The target was the putative transcription factor YdeB from Clostridium saccharobutylicum.

Target sequence: MFSIGDKVVYPMQGIGIVEKIEDKVFSGKNKEYIIIKIFSNNLEIMIPSDKISNSNLRMISDNSTLDDILSSLNNMNNNSESLSSKERYQYNANKFKSGSLKDSAEVVYDLMLMNKEKALNTSEKQLYNIAHKFLVDEVSLIKDITESEATNFLHLDLN

Starting minibinder sequence: QKEIELKNGQEYYQYEPDGDAGLVKLIELDNGNFELFFASGEVYVMSEDDAKEYIRKNEEKLKAQ

In silico complex, binder last:
């Protein structure tokens, strides 16, 4: 399923790599763990192999998946426009928790549109910053480009 | 800023029964990092400062035992 060196996404923590796969003795039993290191903060997460399906751990996406997602943003129907600012924030915050690339891209796009109408408040800007960073980081890895190049490629800045 | 002291082997109880997975236990490693064991079975390994920040952010949900 996962192998050492796989680049992965852990929801709410960001992008990392499968560093090790180790057996550990716990309560007298061997149990296999997948060890992931998160790039942004060097957090190490150990996940029992039998609990992987219950985690939302995923591989980074491929190029074709990314391109399809970005193309869909250009034609996105923004049903969230009917929501109050507070409801729209909560909708985006909940959507970001899924950890999917599609949801993250849509959240960033919606927050960019919100900012065009009225400058984002502190909470909205914090959500944008986190979601945009995760998106940039994954695009950078998918396309093997710098974070600056990925930021320019996405063209999802708040200005 | 509130000063938090971490104890090797400290156990925790989460007040919110419908939370997904809460912190259960801290173990101090030889290098000074901490293993944070969660009810999900996941273990987070982080620095002492990061562990203190996690405890601080979740203070209302956690009860040290």
């Amino acid at each position: 399923m996962f192998s050492i060196g796989d680049k992965v996404v852990y929801p709410m923590q960001g992008i990392g790599i499968v560093e090790k796969i180790e057996d550990k003795v716990f309560s007298g039993k061997n149990k296999e763990y997948i060890i992931i290191k998160i790039f942004s903060n060097n957090l190490e997460i150990m996940i029992p192999s039998d609990k992987i399906s219950n985690s939302n751990l995923r591989m980074i996406s491929d190029n074709s998946t990314l391109d399809d997602i970005l193309s869909s943003l250009n034609n996105m129907n923004n049903n969230s426009e009917s929501l109050s600012s507070k409801e729209r924030y909560q909708y985006n915050a909940n959507k970001f928790k899924s950890g999917s690339l599609k949801d993250s891209a849509e959240v960033v796009y919606d927050l960019m549109l919100m900012n065009k109408e009225k400058a984002l408040n502190t909470s909205e800007k914090q959500l944008y910053n986190i979601a945009h960073k995760f998106l940039v980081d994954e695009v950078s890895l998918i396309k093997d480009i710098t974070e600056s190049e990925a930021t320019n490629f996405l063209h999802l800045d708040l200005n | 800023q509130k000063e938090i002291e971490l104890k090797n082997g400290q156990e925790y109880y989460q007040y919110e029964p419908d939370g997904d997975a809460g912190l259960v236990k801290l173990i101090e490693l030889d290098n000074g990092n901490f293993e944070l064991f969660f009810a999900s079975g996941e273990v987070y390994v982080m620095s002492e400062d990061d562990a203190k920040e996690y405890i601080r952010k979740n203070e209302e949900k956690l009860k040290a035992q």

Nothing here was measured: all structures and binding effects were predicted by computation.

## Step 1: Val24→Asn

Val24→Asn, in the binder's second strand, ranked worse than the starting sequence, which remained the working design. Valine had made no consistent contact with the target, and the variant could not be placed on YdeB reliably. Asparagine suits strands less well than valine, so the cost may have come from the binder's own fold.

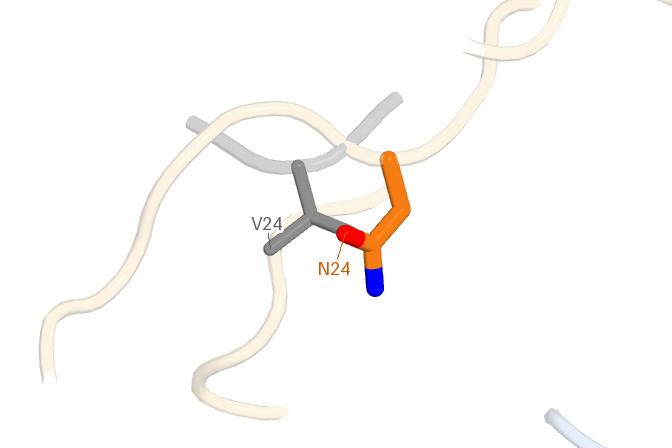
Val24→Asn, with the old side chain gray and the new one orange; target residues, blue in the close-ups, are too distant to appear here. Each close-up shows one of several predicted models, with close polar atoms joined by dashes; the description keeps to bonds found in a majority of the models.

## Step 2: Met46→Lys

The calculation disfavored Met46→Lys in the binder's fourth strand. Methionine had rested against target Leu43, whereas the lysine variant had no dependable binding geometry. A charged group was probably a poor partner for that hydrophobic side chain, and methionine stayed.

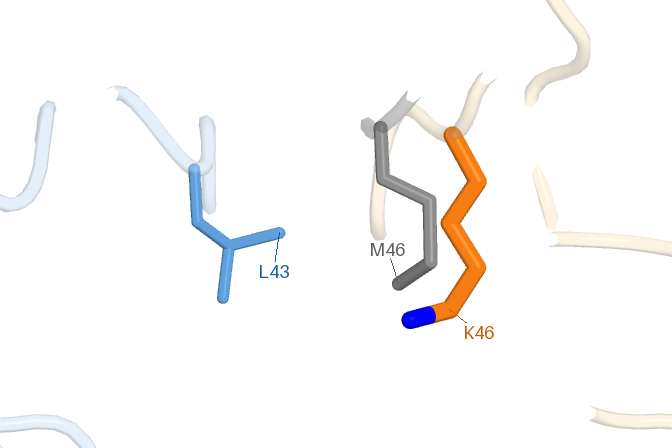
Binder Met46→Lys beside target Leu43.

## Step 3: Tyr44→Lys

Tyr44→Lys, on the same strand, weakened the modelled interaction and was dropped. Tyrosine had hydrogen-bonded to target Tyr10 while lying against target Leu43 and Ile45. The variant's placement was uncertain, but a flexible, charged chain would plausibly cover this patch less well than a broad ring.

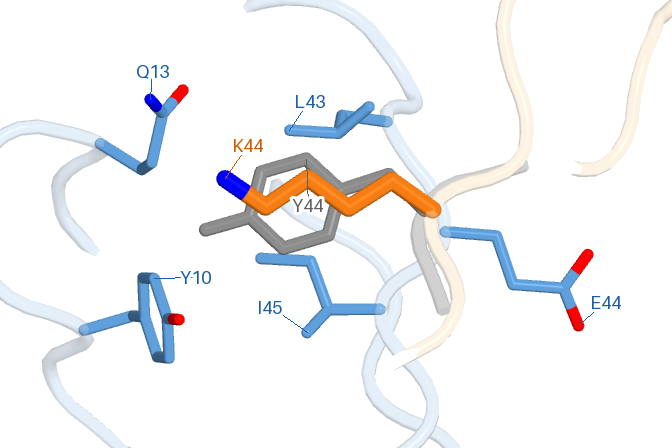
Tyr44→Lys among target Tyr10, Gln13, Leu43, Glu44 and Ile45.

## Step 4: Tyr44→Ser

Tyr44→Ser ranked far worse than the working design. No trustworthy arrangement of the complex emerged. Serine retained a hydroxyl but was probably too short either to reach target Tyr10 or to cover target Leu43 and Ile45, so tyrosine remained.

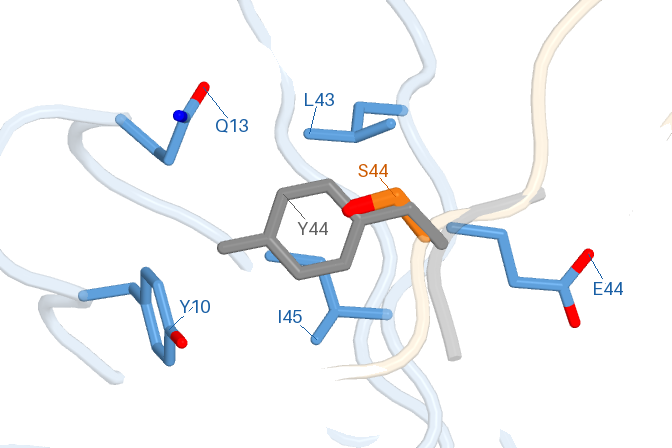
Tyr44→Ser, overlaid on the earlier design's pose, with target Tyr10, Gln13, Leu43, Glu44 and Ile45.

## Step 5: Val45→Thr

Val45→Thr, in the fourth strand, was predicted to be tolerated, with no gain to carry forward. Threonine lost valine's packing against target Glu44 but preserved the hydrogen bond between their backbones. Both side chains are β-branched and suit strands, which may explain why this pairing survived.

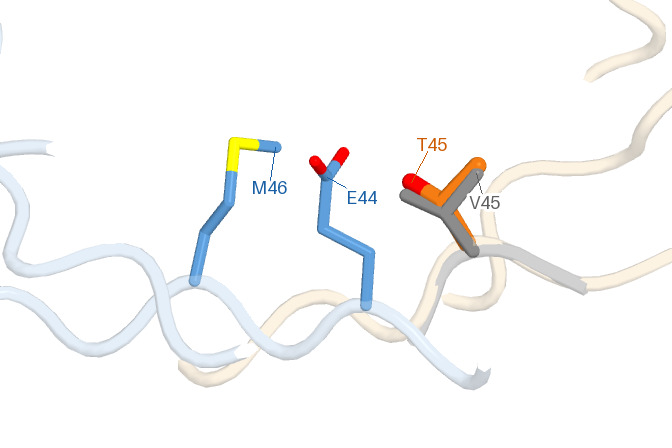
Val45→Thr with target Glu44 and Met46.

## Step 6: Gly41→Phe

Gly41→Phe left the ranking about the same and was not adopted. Glycine, in the fourth strand, had only grazed target Tyr33, Met46 and Pro48. Phenylalanine leaned on target Phe26, Pro48 and Lys51, and its backbone hydrogen-bonded to target Tyr33. There was evidently room for a ring, but the added contacts brought no predicted benefit.

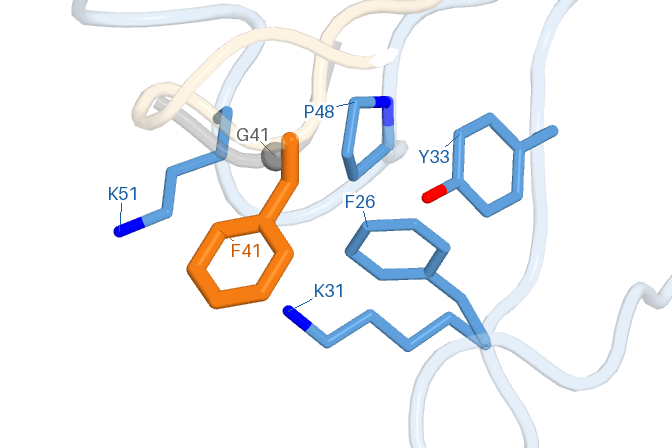
Gly41→Phe with target Phe26, Lys31, Tyr33, Pro48 and Lys51.

## Step 7: Glu42→Ile

With Glu42→Ile, the modelled interaction became much stronger, and this variant became the working design. Both side chains packed from the fourth strand against target Ile47. The hydrogen bonds from binder Glu42 and Tyr44 to target Tyr10 disappeared, while binder Val45 gained contact with target Met46.

Isoleucine probably matched this hydrophobic surface better and supported the strand. Glutamate pays a price for shedding water at an interface, and its hydrogen bond may not have repaid it.

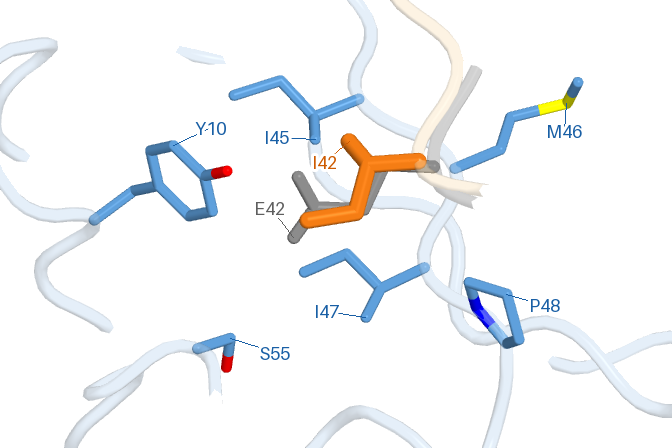
Glu42→Ile with target Tyr10, Ile45, Met46, Ile47, Pro48 and Ser55.

## Step 8: Gly41→Glu

Made in the design carrying Ile42, Gly41→Glu had a negative predicted effect. Unlike glycine, glutamate packed against target Phe26, formed a salt bridge with target Lys31 and made a backbone hydrogen bond to target Tyr33. It also came near the negatively charged target Asp50. Since phenylalanine had been tolerated here, charge seemed a likelier problem than bulk. Glycine was kept.

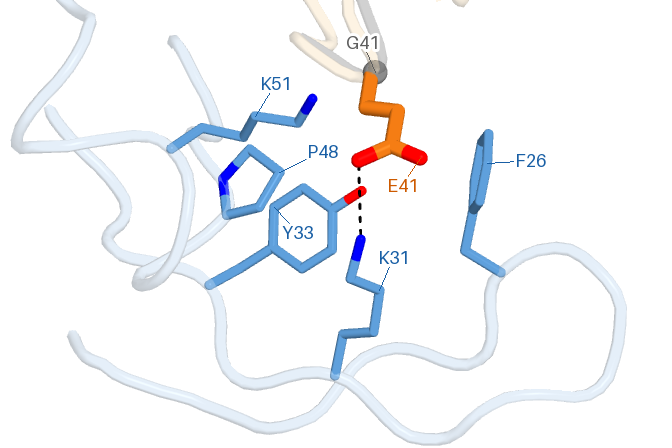
Gly41→Glu with target Phe26, Lys31, Tyr33, Pro48 and Lys51.

## Step 9: Val43→Asp

Val43→Asp, in the fourth strand, was predicted to be severely damaging and was discarded. The main-chain hydrogen bond with target Met46 persisted, but valine's packing against that residue was gone. Binder Phe37 also lost contact with target Phe26, although binder Tyr44 regained its hydrogen bond to target Tyr10. Backbone pairing apparently could not compensate for putting a charge against a nonpolar surface.

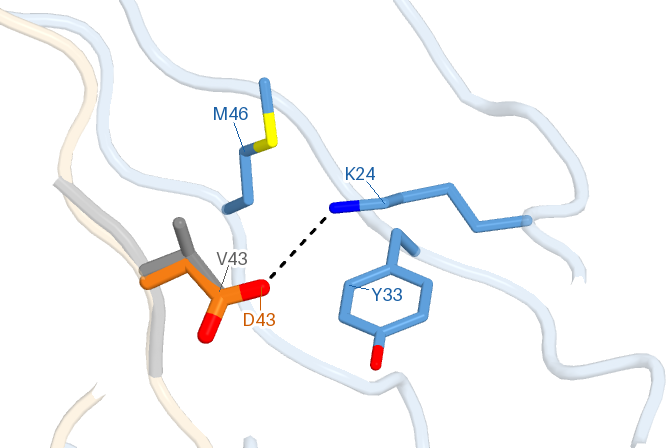
Val43→Asp with target Lys24, Tyr33 and Met46.

## Step 10: Glu35→Pro

The calculation strongly disfavored Glu35→Pro in the third strand, so glutamate stayed. It had only brushed target Met46, and proline made no lasting contact, a difference too small to explain the result. Proline lacks a backbone amide hydrogen and probably disrupted the binder's sheet.

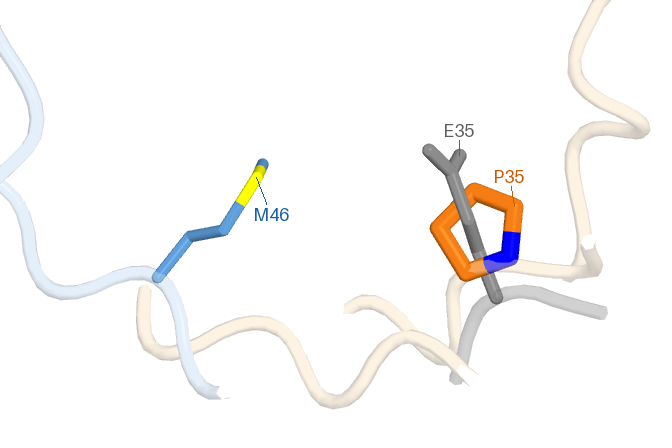
Glu35→Pro near target Met46.

## Step 11: Tyr44→Ile

Tyr44→Ile made the modelled interaction much weaker and was rejected. Tyrosine had spanned target Tyr10, Leu43 and Ile45, of which isoleucine reached only Ile45. Binder Val45 also lost its packing against target Met46. A new salt bridge from binder Glu35 to target Lys24 and a backbone hydrogen bond from binder Gly41 to target Tyr33 did not make up the difference. Hydrophobicity without the ring's reach seemed insufficient.

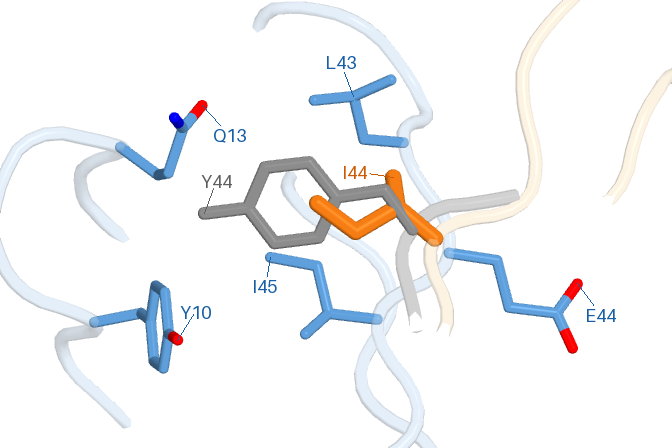
Tyr44→Ile among target Tyr10, Gln13, Leu43, Glu44 and Ile45.

## Step 12: Tyr54→Asn

Tyr54→Asn, in the binder's helix, ranked worse and was set aside. Tyrosine's faint contact with target Gln13 vanished, while binder Glu35 gained a salt bridge to target Lys24. These changes hardly explained the decline; the large ring may have helped hold the helix against the binder's sheet.

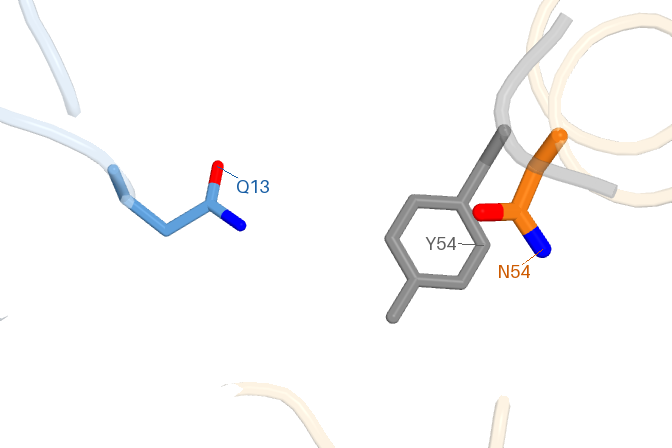
Tyr54→Asn near target Gln13.

## Step 13: Glu16→Phe

The predicted effect of Glu16→Phe, in a binder loop, was negative, and glutamate was retained. Neither residue engaged the target consistently in this comparison, so the contacts offered no explanation. An aromatic ring may simply have been less suited to this loop than a charged side chain.

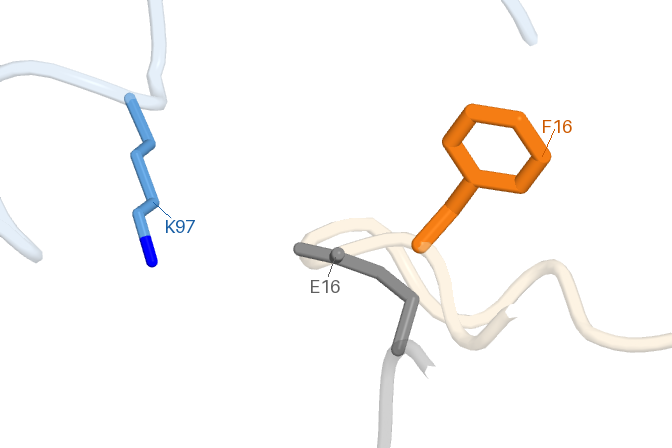
Glu16→Phe with target Lys97.

## Step 14: Phe37→Met

Phe37→Met, in the third strand, was neutral in the calculation and left the working design unchanged. Methionine lay against target Phe26 as phenylalanine had, suggesting that this contact did not require an aromatic partner.

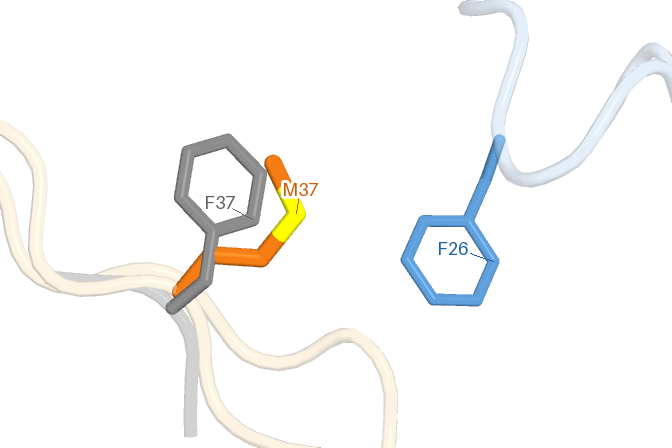
Phe37→Met beside target Phe26.

## Step 15: Phe37→His

Phe37→His was predicted to be advantageous, and the substitution joined Ile42 in the working design. Histidine kept the packing against target Phe26, so that contact alone did not account for the gain. Its smaller, more polar ring may have suited a partly exposed site better than either phenylalanine or methionine.

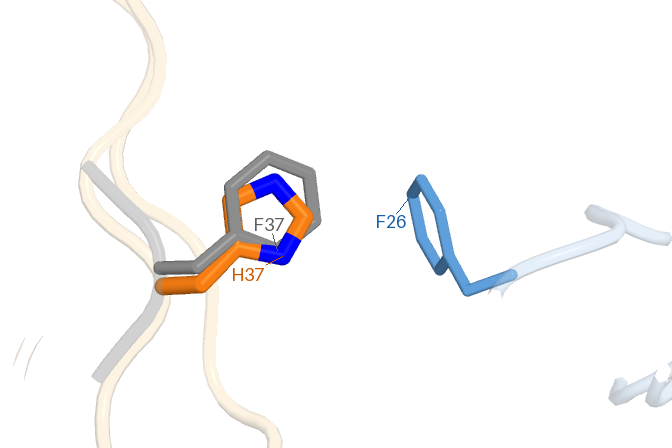
Phe37→His beside target Phe26.

## Step 16: Tyr44→Arg

Tyr44→Arg ranked worse than the design carrying His37 and Ile42 and was not kept. Tyrosine had packed against target Tyr10, Gln13, Leu43 and Ile45. Arginine held on to Gln13 and Ile45 and added a hydrogen bond to Gln13, but gave up Tyr10 and Leu43.

Nearby, binder Gly41 gained a backbone hydrogen bond to target Tyr33, and binder Val43 met target Phe26. However, binder Val45 lost contact with target Met46, as did binder Met46 with target Leu43. The lost hydrophobic packing probably outweighed the additions.

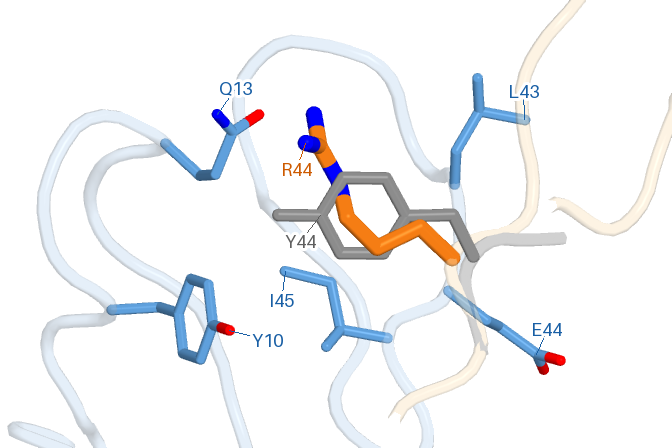
Tyr44→Arg among target Tyr10, Gln13, Leu43, Glu44 and Ile45.

## Step 17: Tyr44→Val

Tyr44→Val was heavily disfavored by the calculation, and tyrosine stayed. Valine still touched target Leu43 and Ile45 but no longer Tyr10 or Gln13. Binder Val43 gained packing against target Phe26, while binder Val45 lost it against target Met46. Like isoleucine, valine appeared too short to span the site.

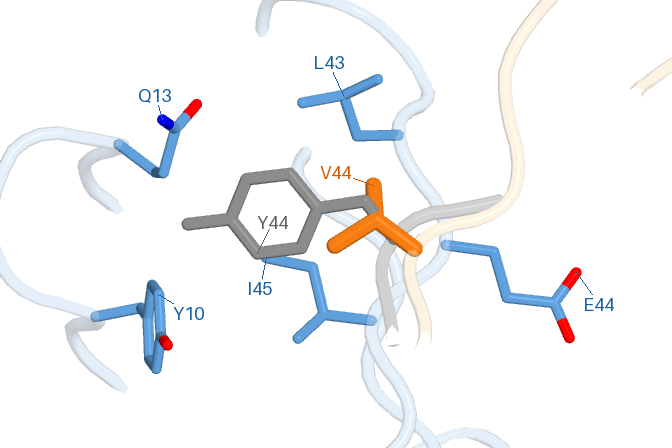
Tyr44→Val among target Tyr10, Gln13, Leu43, Glu44 and Ile45.

## The resulting design and what YdeB favored

The best design overall carried Phe37→His + Glu42→Ile. It ranked far better than the start, and its interface was predicted with confidence.

Final sequence: QKEIELKNGQEYYQYEPDGDAGLVKLIELDNGNFELHFASGIVYVMSEDDAKEYIRKNEEKLKAQ

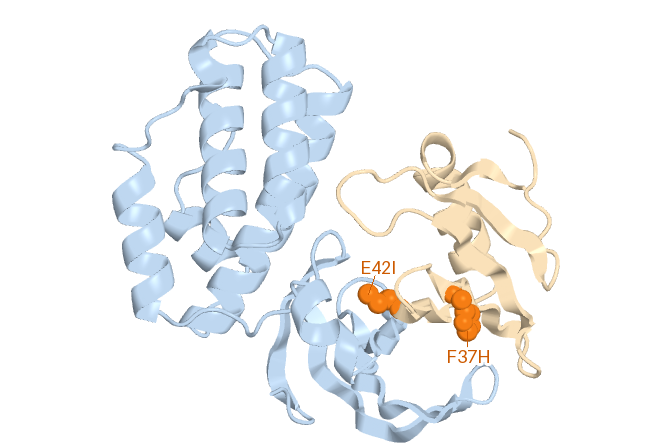
The final complex, with the target pale blue, the binder pale orange and the side chains from Phe37→His + Glu42→Ile as orange spheres.

The predictions favored a binder whose fourth strand paired with a target strand, through backbone hydrogen bonds from binder Val43 to target Met46 and from binder Val45 to target Glu44. Along it they preferred hydrophobic side chains: binder Ile42 against target Ile47, binder Val43 against target Met46, and binder Met46 against target Leu43. Binder position 45 also accepted threonine.

At binder position 44 they favored tyrosine's broad ring, spanning target Tyr10, Gln13, Leu43 and Ile45. Long, charged replacements ranked worse, and shorter ones far worse. Against target Phe26, histidine was the best residue tried at binder position 37. Binder Glu16, preferred over phenylalanine, formed a salt bridge with target Lys97 in the final model.

The calculations argued against acidic residues at binder positions 41 to 43, lysine at 46, proline at 35, and asparagine in place of Val24 or Tyr54, which may have supported the fold. Extra hydrogen bonds and salt bridges were no guarantee of improvement; the predictions favored an intact strand pairing surrounded by well-fitted, largely nonpolar packing.